Antibody binding to a Bacillaceae CC/Se motif protein

The starting design is an antibody Fv, with a heavy chain (HC) and a light chain (LC), set against a CC/Se motif family (seleno)protein from Bacillaceae.

Target: MLVNVNSETRQWIRKNGGAVTLSPFQPFGRSSRSLIDVELSFEKPVEAEGYHLIEVKDIQVYVHPSLEVKKAAAIKINGYGPFRHLSVSGFKRFKKKSVI

Starting design: VH: DVQLQESGPSLVKPSQTLSLTCSVTGDSISSDFWSWIRKFPGNRLEYMGFVYNDDFTFYNPSLKSRISITRDTSKNQYYLDLNSVTTEDTATYYCANDDLQYWGQGTLVTVSA VL: DIVLTQSPATLSVTPGNSVSLSCRASQSIIYRFHWYQQKSHESPRLLIKYASLLASGIPSRFSGSGSGTDFTLSINSVETEDFGMYFCQQSHRNTLTFGGGTKLEIK

The predicted pose of the binder on its target:
């Protein structure tokens, strides 16, 4: 699995423990279809054995095994000032069927 | 490393403009976000807003018509102007950096006739 | 706005005992959640960033946990210098709000 993290983003992760954890997230429960988003945490996972560990230069990226990448994932800084945050892209979202 | 210090009047009359200065040492203000926060009597904290490089600012909607945050990179200072103050603006005012890790010591401003 | 409700408002503890302080958010918050300490006549001091990371220079007896709407600050074996106010803070959805605070005092 390839995860791209640019220099500025790696520096920010380094200041905040040197690791990020990517987990599946499903807001508000479920209808007749599944949509998986990605939740980010600066905390290493409690059960680290169950996660894929990817080292990107000097930082660690833990990825939950249920998350699948298309070709490559990326972690980037978005937002501004105190609202600045890490955003994640490149993971497959499960295909939706029609809803009732 | 980074140090912030508030300065300005400790007493302001109602309807006047409250004006404060934050002096920053140990880092340049030219490429970062710089904030103002206040603490009311009774320990309620309120985020007021920030200034970034040049014209990019954010103001708490509750203050948006009265607040202005500006900077002067040659002095390494940034400023708070709060217009048309009332006694409800009595608070300790703090300047802080963008992730609110470094705070000034705070300055109490009393709004009283 | 996202409202942060801290409980209890006051917590009395004998030094050496452990305590937990609660902060509940009116909406789910992912990771942009922090804890501050403010002692009398001092500025707020960042303790925990991003729910669970110790800030620089903070003793390991402090820890943070939680996600979504429920967050906890834990102090293992409270020391006399730990008495004061504790505030939670969030910066989700371009809003920045603080909790009303918990006063930690000697029993």
């Amino acid at each position: 699995m390839l995860v791209n993290v640019n220099s500025e983003t790696r520096q920010w992760i380094r200041k905040n423990g040197g690791a990020v954890t990517l987990s599946p997230f499903q807001p508000f429960g479920r209808s007749s279809r599944s949509l998986i988003d990605v939740e980010l945490s600066f905390e290493k996972p409690v059960e680290a054995e169950g996660y894929h560990l990817i080292e990107v230069k000097d930082i660690q990226v833990y990825v939950h095994p249920s998350l699948e990448v298309k070709k490559a994932a990326a972690i980037k800084i978005n937002g501004y000032g105190p609202f600045r945050h890490l955003s994640v892209s490149g993971f497959k979202r499960f295909k939706k069927k029609s809803v009732i | 490393d980074v140090q912030l210090q508030e300065s300005g009047p400790s007493l302001v009359k109602p309807s006047q403009t409250l004006s404060l200065t934050c002096s920053v040492t140990g880092d340049s203000i030219s490429s970062d976000f710089w904030s103002w926060i206040r603490k009311f009597p009774g320990n309620r904290l309120e985020y007021m807003g920030f200034v970034y490089n040049d014209d990019f600012t954010f103001y708490n909607p509750s203050l948006k018509s009265r607040i202005s945050i500006t900077r002067d990179t040659s002095k390494n200072q940034y400023y708070l102007d709060l217009n048309s103050v009332t006694t409800e603006d009595t608070a300790t005012y703090y300047c802080a950096n963008d992730d609110l890790q470094y705070w000034g010591q705070g300055t109490l401003v009393t709004v009283s006739a | 706005d996202i409202v942060l409700t801290q409980s209890p408002a006051t917590l009395s503890v004998t030094p050496g005992n452990s305590v937990s302080l609660s902060c509940r958010a009116s909406q789910s918050i992912i990771y942009r959640f922090h804890w501050y300490q403010q002692k009398s006549h001092e500025s707020p001091r960042l303790l925990i960033k991003y729910a669970s990371l110790l800030a620089s220079g903070i003793p390991s007896r402090f820890s943070g946990s939680g996600s979504g709407t429920d967050f906890t600050l834990s102090i293992n074996s409270v020391e006399t210098e730990d008495f004061g106010m504790y505030f939670c803070q969030q910066s989700h959805r371009n809003t920045l709000t603080f909790g009303g605070g918990t006063k930690l005092e000697i029993k």

All structures and binding effects here come from prediction, not measurement. Numbering is sequential along each chain, and residues without an HC or LC label belong to the target.

HC Phe33, Phe50, Phe56 and Phe58, with LC Asn94 and Leu96, gather around the target loop from Tyr80 to Phe83, where LC Ser91 hydrogen-bonds to the Pro82 backbone. LC CDR1 lies against Glu39, Leu40, Phe42 and His85, while LC CDR2 covers Asn16 and Phe42. Each mutant is compared with the reference, the best design so far.

1. HC Phe58 to Met with LC Thr95 to Tyr, computed against the reference, is negative for binding. HC Met58 in CDR2 still packs on Phe83, and LC position 95 in CDR3 only grazes it, before and after. HC Tyr47 gains contact with Pro82 and Phe83. Losing an aromatic partner for Phe83 may matter, but the contacts give no clear explanation.

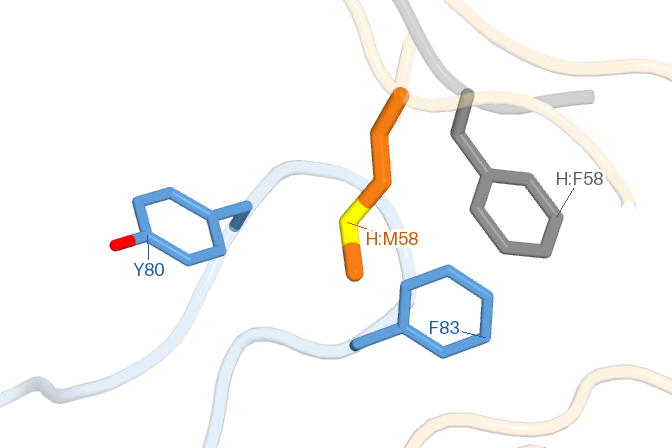
HC Phe58 to Met near Tyr80 and Phe83, with the old side chain gray, the new one orange and target residues blue. Dashes in these pictures mark polar contacts in a single prediction; the text goes by what most predictions agree on, which may be fewer bonds.

2. When LC Ile30 to Arg is introduced, the predicted complex is tighter. The isoleucine in CDR1 packs on Glu39 but cannot pair with a charge. Arginine reaches Phe25 and forms a salt bridge with Asp37, which probably explains the gain. LC Tyr50 also picks up Trp12, while LC Tyr31 leaves His85. This mutant becomes the reference.

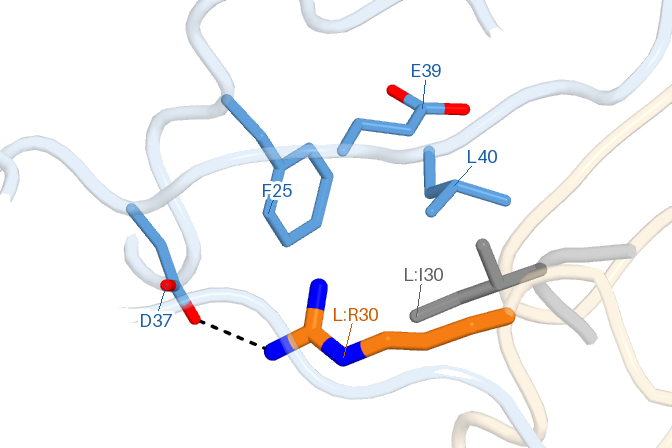
LC Ile30 to Arg with Phe25, Asp37, Glu39 and Leu40.

3. With HC Phe33 to Tyr and HC Asp98 to Glu, binding is expected to stay about level. HC Tyr33 in CDR1 keeps the packing on Tyr80 and Gly81. The longer HC Glu98 in CDR3 stays on Gly81 and adds a salt bridge to Arg84, whose benefit may be offset by the cost of shedding water. Neither edit is kept.

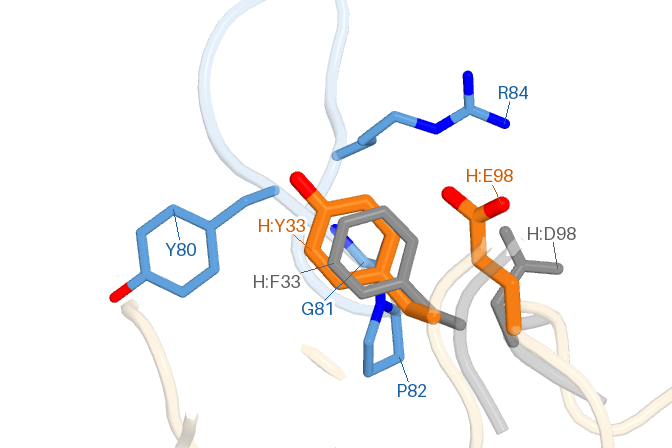
HC Asp98 to Glu and HC Phe33 to Tyr beside Tyr80, Gly81, Pro82 and Arg84.

4. For HC Phe58 to Tyr with LC Asn94 to Tyr, the computed outcome is strongly negative. Both original residues pack on Phe83, whereas the tyrosines only brush the loop. Hydrogen bonds from LC Arg32 to His85 and LC Ser91 to Pro82 disappear. The added bulk may unseat the loop, though either edit could be responsible.

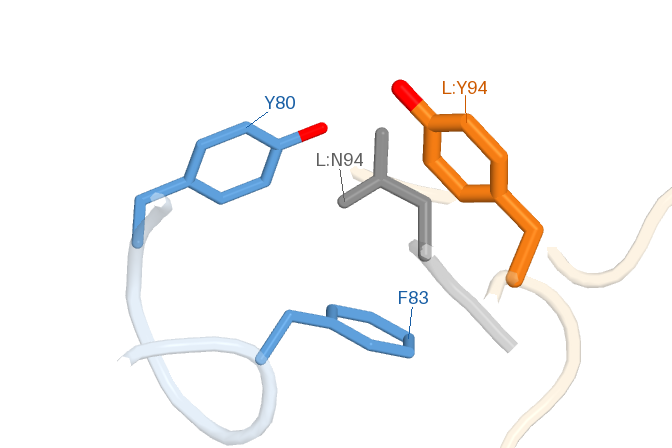
LC Asn94 to Tyr near Tyr80 and Phe83.

5. When HC Phe58 to Thr and LC Tyr31 to Leu are introduced, the modelled complex is about as tight as before. Threonine hardly reaches Phe83. LC position 31 trades packing on Leu40 and Phe42, and a hydrogen bond to the Leu86 backbone, for packing on Glu39 and Ser41. LC Tyr50 leaves Asn16, but a new salt bridge from LC Arg30 to Glu39 may compensate. The reference stands.

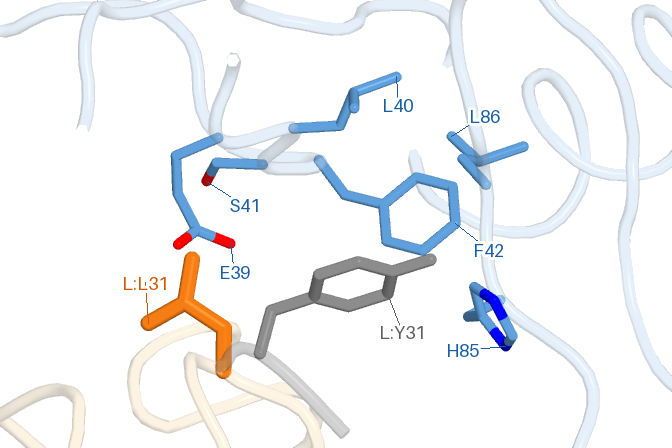
LC Tyr31 to Leu among Glu39, Leu40, Ser41, Phe42, His85 and Leu86.

6. Once LC Tyr31 to Met and LC Tyr50 to Ser are made, binding is expected to decrease. Methionine shifts to Glu39, with packing and a backbone hydrogen bond, and LC Arg30 again pairs with Glu39. Serine in CDR2 gives up Trp12 and Asn16 and scarcely meets Phe42. Hydrogen bonds from LC Ser52 to Glu43 and LC Ser91 to Pro82 also go. Since the previous mutant tolerates losing LC Tyr31, the missing LC Tyr50 ring is the likelier cause.

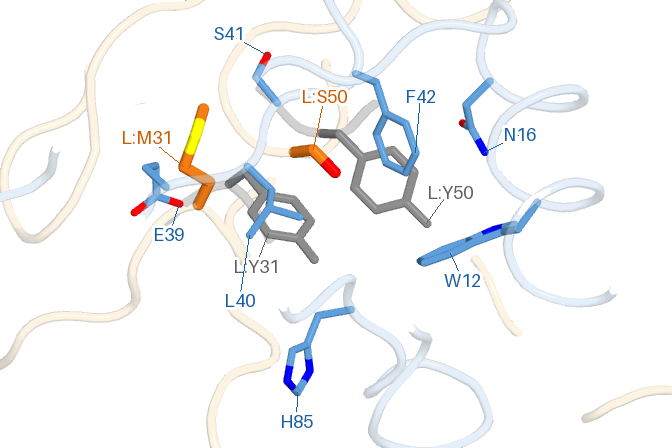
LC Tyr31 to Met and LC Tyr50 to Ser with Trp12, Asn16, Glu39, Leu40, Ser41, Phe42 and His85.

7. LC Arg30 to Ser with LC Asn94 to Gly computes as negative for binding. Serine loses Phe25 and the Asp37 salt bridge, only skimming Glu39 and Leu40. Glycine has no side chain to pack on Phe83, and the LC Ser91 hydrogen bond is lost. The result fits the value of arginine in mutant 2, although both edits may contribute.

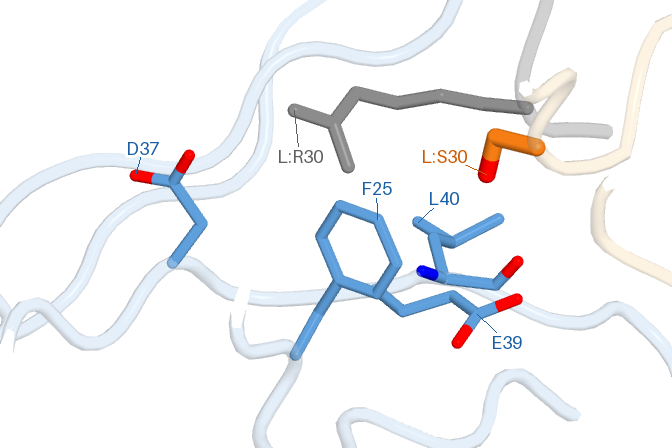
LC Arg30 to Ser with Phe25, Asp37, Glu39 and Leu40.

8. When LC Lys49 to Glu is introduced, the predicted complex is far weaker. This framework lysine hydrogen-bonds to Asn16 and the Lys15 backbone, while the mutant yields no reliable binding arrangement. Glutamate cannot donate those bonds and would face a backbone oxygen with negative charge, a plausible reason for the loss.

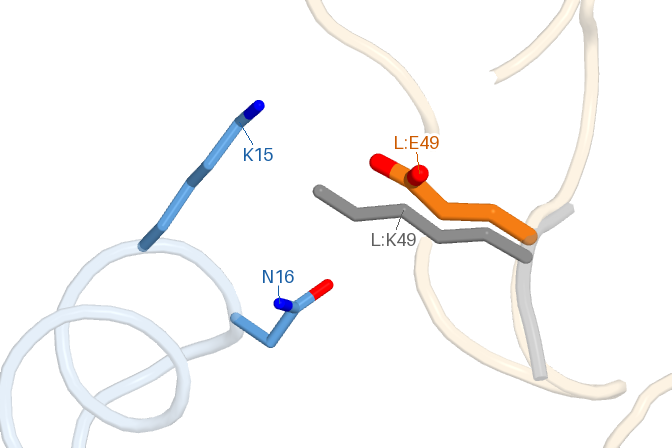
LC Lys49 to Glu beside Lys15 and Asn16.

9. With LC Arg32 to Glu and LC Asn94 to Gln, binding is expected to fall sharply. The CDR1 arginine packs on and hydrogen-bonds to His85, and the asparagine packs on Phe83. The mutant cannot be placed with confidence, so its contacts are unknown. An acid beside His85, a longer side chain beside Phe83, or both may be unsuitable.

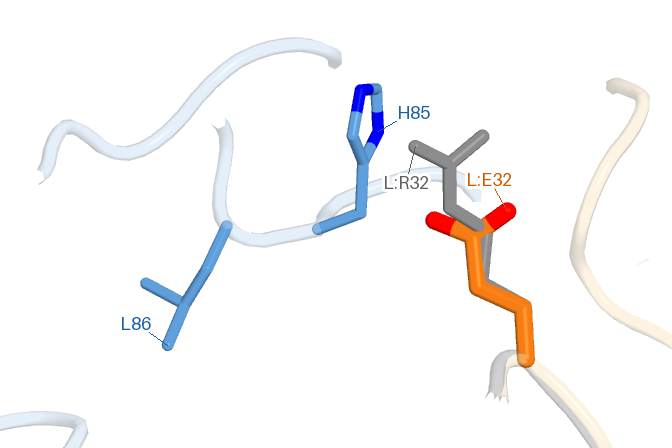
LC Arg32 to Glu near His85 and Leu86, with the mutant overlaid on the reference pose.

10. HC Phe33 to Tyr with LC His92 to Tyr gives a positive computed outcome. HC position 33 still packs on Tyr80 and Gly81, and LC position 92 in CDR3 has no persistent target contact either way. These contacts do not explain the gain. HC Tyr33 also appears in the level mutant 3, so LC Tyr92 may help indirectly, but neither is tested alone. Both enter the reference.

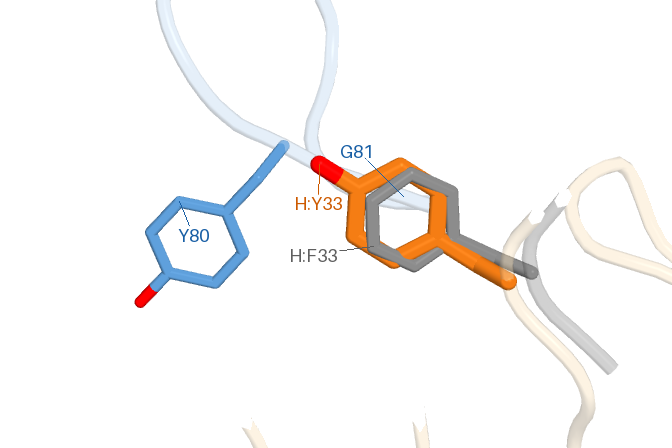
HC Phe33 to Tyr against Tyr80 and Gly81.

11. When HC Phe56 to Met and LC Tyr50 to Ala are introduced, the modelled complex is much weaker. Methionine retains Tyr80, but alanine keeps only Phe42, losing Trp12 and Asn16. LC Asn94 loses a hydrogen bond to Tyr80, while new ones link LC Arg30 to the Val38 backbone and LC Ser67 to Glu39. Together with mutant 6, this suggests that LC position 50 needs a large side chain.

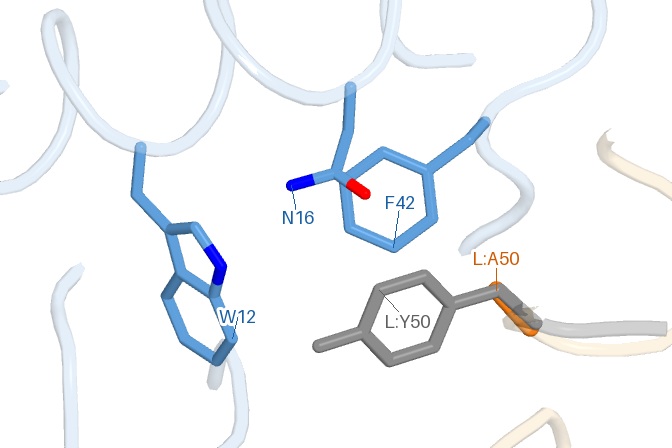
LC Tyr50 to Ala with Trp12, Asn16 and Phe42.

12. Once LC Asn94 becomes Phe, binding is expected to drop steeply. The ring packs on Phe83 but cannot make the asparagine's hydrogen bond to Tyr80. HC Phe50 leaves Phe83, LC Tyr50 leaves Asn16, and LC Ser91 loses its bond to Pro82. The substitution appears to disturb the fit well beyond its own site.

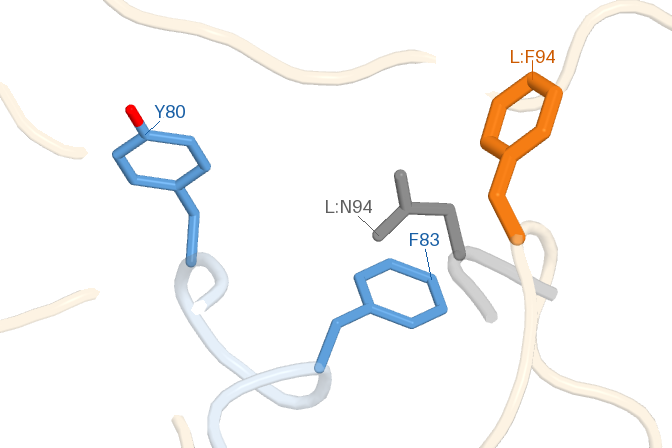
LC Asn94 to Phe near Tyr80 and Phe83.

13. HC Leu100 to Phe with LC Arg32 to Leu is computed to be positive for binding. In HC CDR3, phenylalanine reaches Pro82, which leucine does not consistently touch, and aromatic rings suit proline's nonpolar face. LC Leu32 preserves packing on His85, so a positive charge seems unnecessary there. The LC Ser52 bond to Glu43 is lost. The edits' shares cannot be separated, and both join the reference.

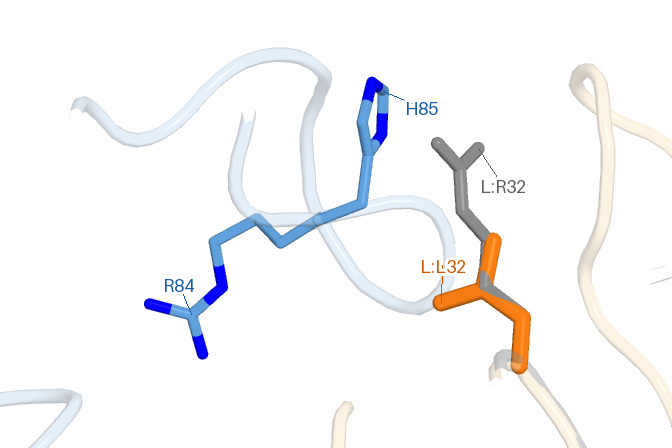
LC Arg32 to Leu beside Arg84 and His85.

14. When LC Leu53 to Met and LC Thr95 to Leu are introduced, the predicted complex is far weaker. Methionine in CDR2 keeps Asn16 and Phe42, and LC position 95 remains marginal to Phe83. LC Ser52 regains Glu43, while LC Ser91 loses Pro82. Such modest changes leave the size of the loss unexplained.

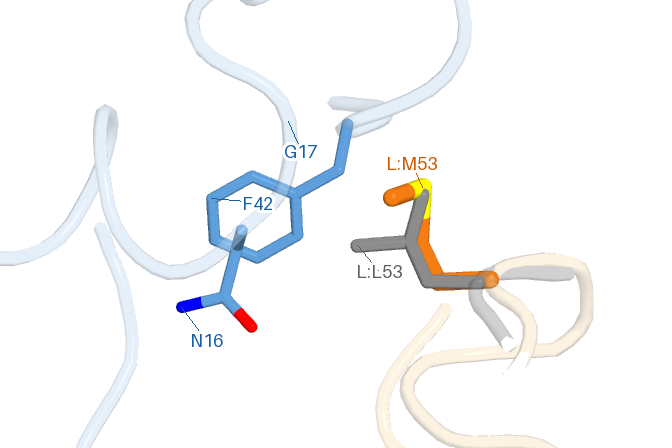
LC Leu53 to Met with Asn16, Gly17 and Phe42.

15. With LC Asn94 to Leu, binding is expected to decrease greatly. Leucine packs on Tyr80 and Phe83, which asparagine only grazes in this reference, yet the LC Ser91 bond to Pro82 disappears again. Asparagine may support a CDR3 shape that extra nonpolar contact cannot replace.

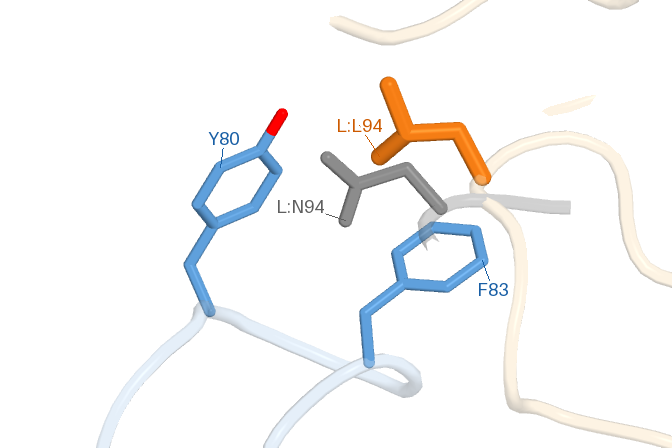
LC Asn94 to Leu near Tyr80 and Phe83.

The best design is mutant 13, carrying HC Tyr33 and Phe100 with LC Arg30, Leu32 and Tyr92. Its interface is confidently modelled, includes a salt bridge from HC Asp99 to Lys15, and is predicted to bind far better than the start.

Final design: VH: DVQLQESGPSLVKPSQTLSLTCSVTGDSISSDYWSWIRKFPGNRLEYMGFVYNDDFTFYNPSLKSRISITRDTSKNQYYLDLNSVTTEDTATYYCANDDFQYWGQGTLVTVSA VL: DIVLTQSPATLSVTPGNSVSLSCRASQSIRYLFHWYQQKSHESPRLLIKYASLLASGIPSRFSGSGSGTDFTLSINSVETEDFGMYFCQQSYRNTLTFGGGTKLEIK

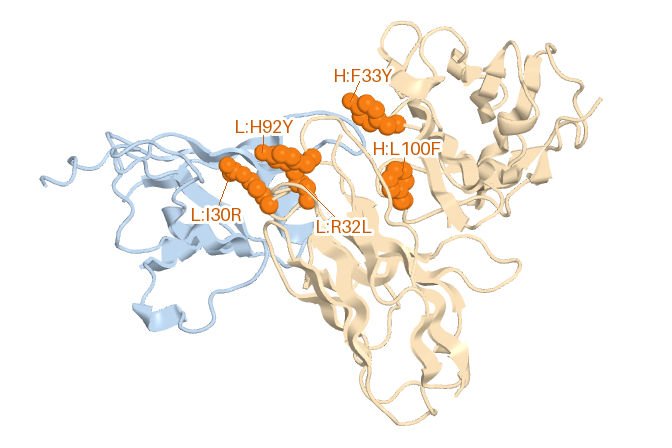
The whole final complex, with the target pale blue, the binder pale orange and side chains changed from the start as orange spheres.

The predictions favor aromatic cover for the Tyr80 to Phe83 loop, supplied by HC positions 33, 50, 56, 58 and 100, although HC position 58 shows some tolerance. They favor arginine at LC position 30 for Asp37, a lysine donor at LC position 49 for Lys15 and Asn16, and a broad ring at LC position 50 across Trp12, Asn16 and Phe42. Nonpolar packing from LC position 32 appears sufficient for His85.

They disfavor glutamate at LC position 49 and replacement of LC Asn94. On the evidence of paired edits only, they also caution against an acid at LC position 32, small residues at LC position 50 and larger ones at LC position 95. The hydrogen bond from LC Ser91 to the Pro82 backbone seems worth preserving, since every mutant seen to lose it is predicted to bind more weakly.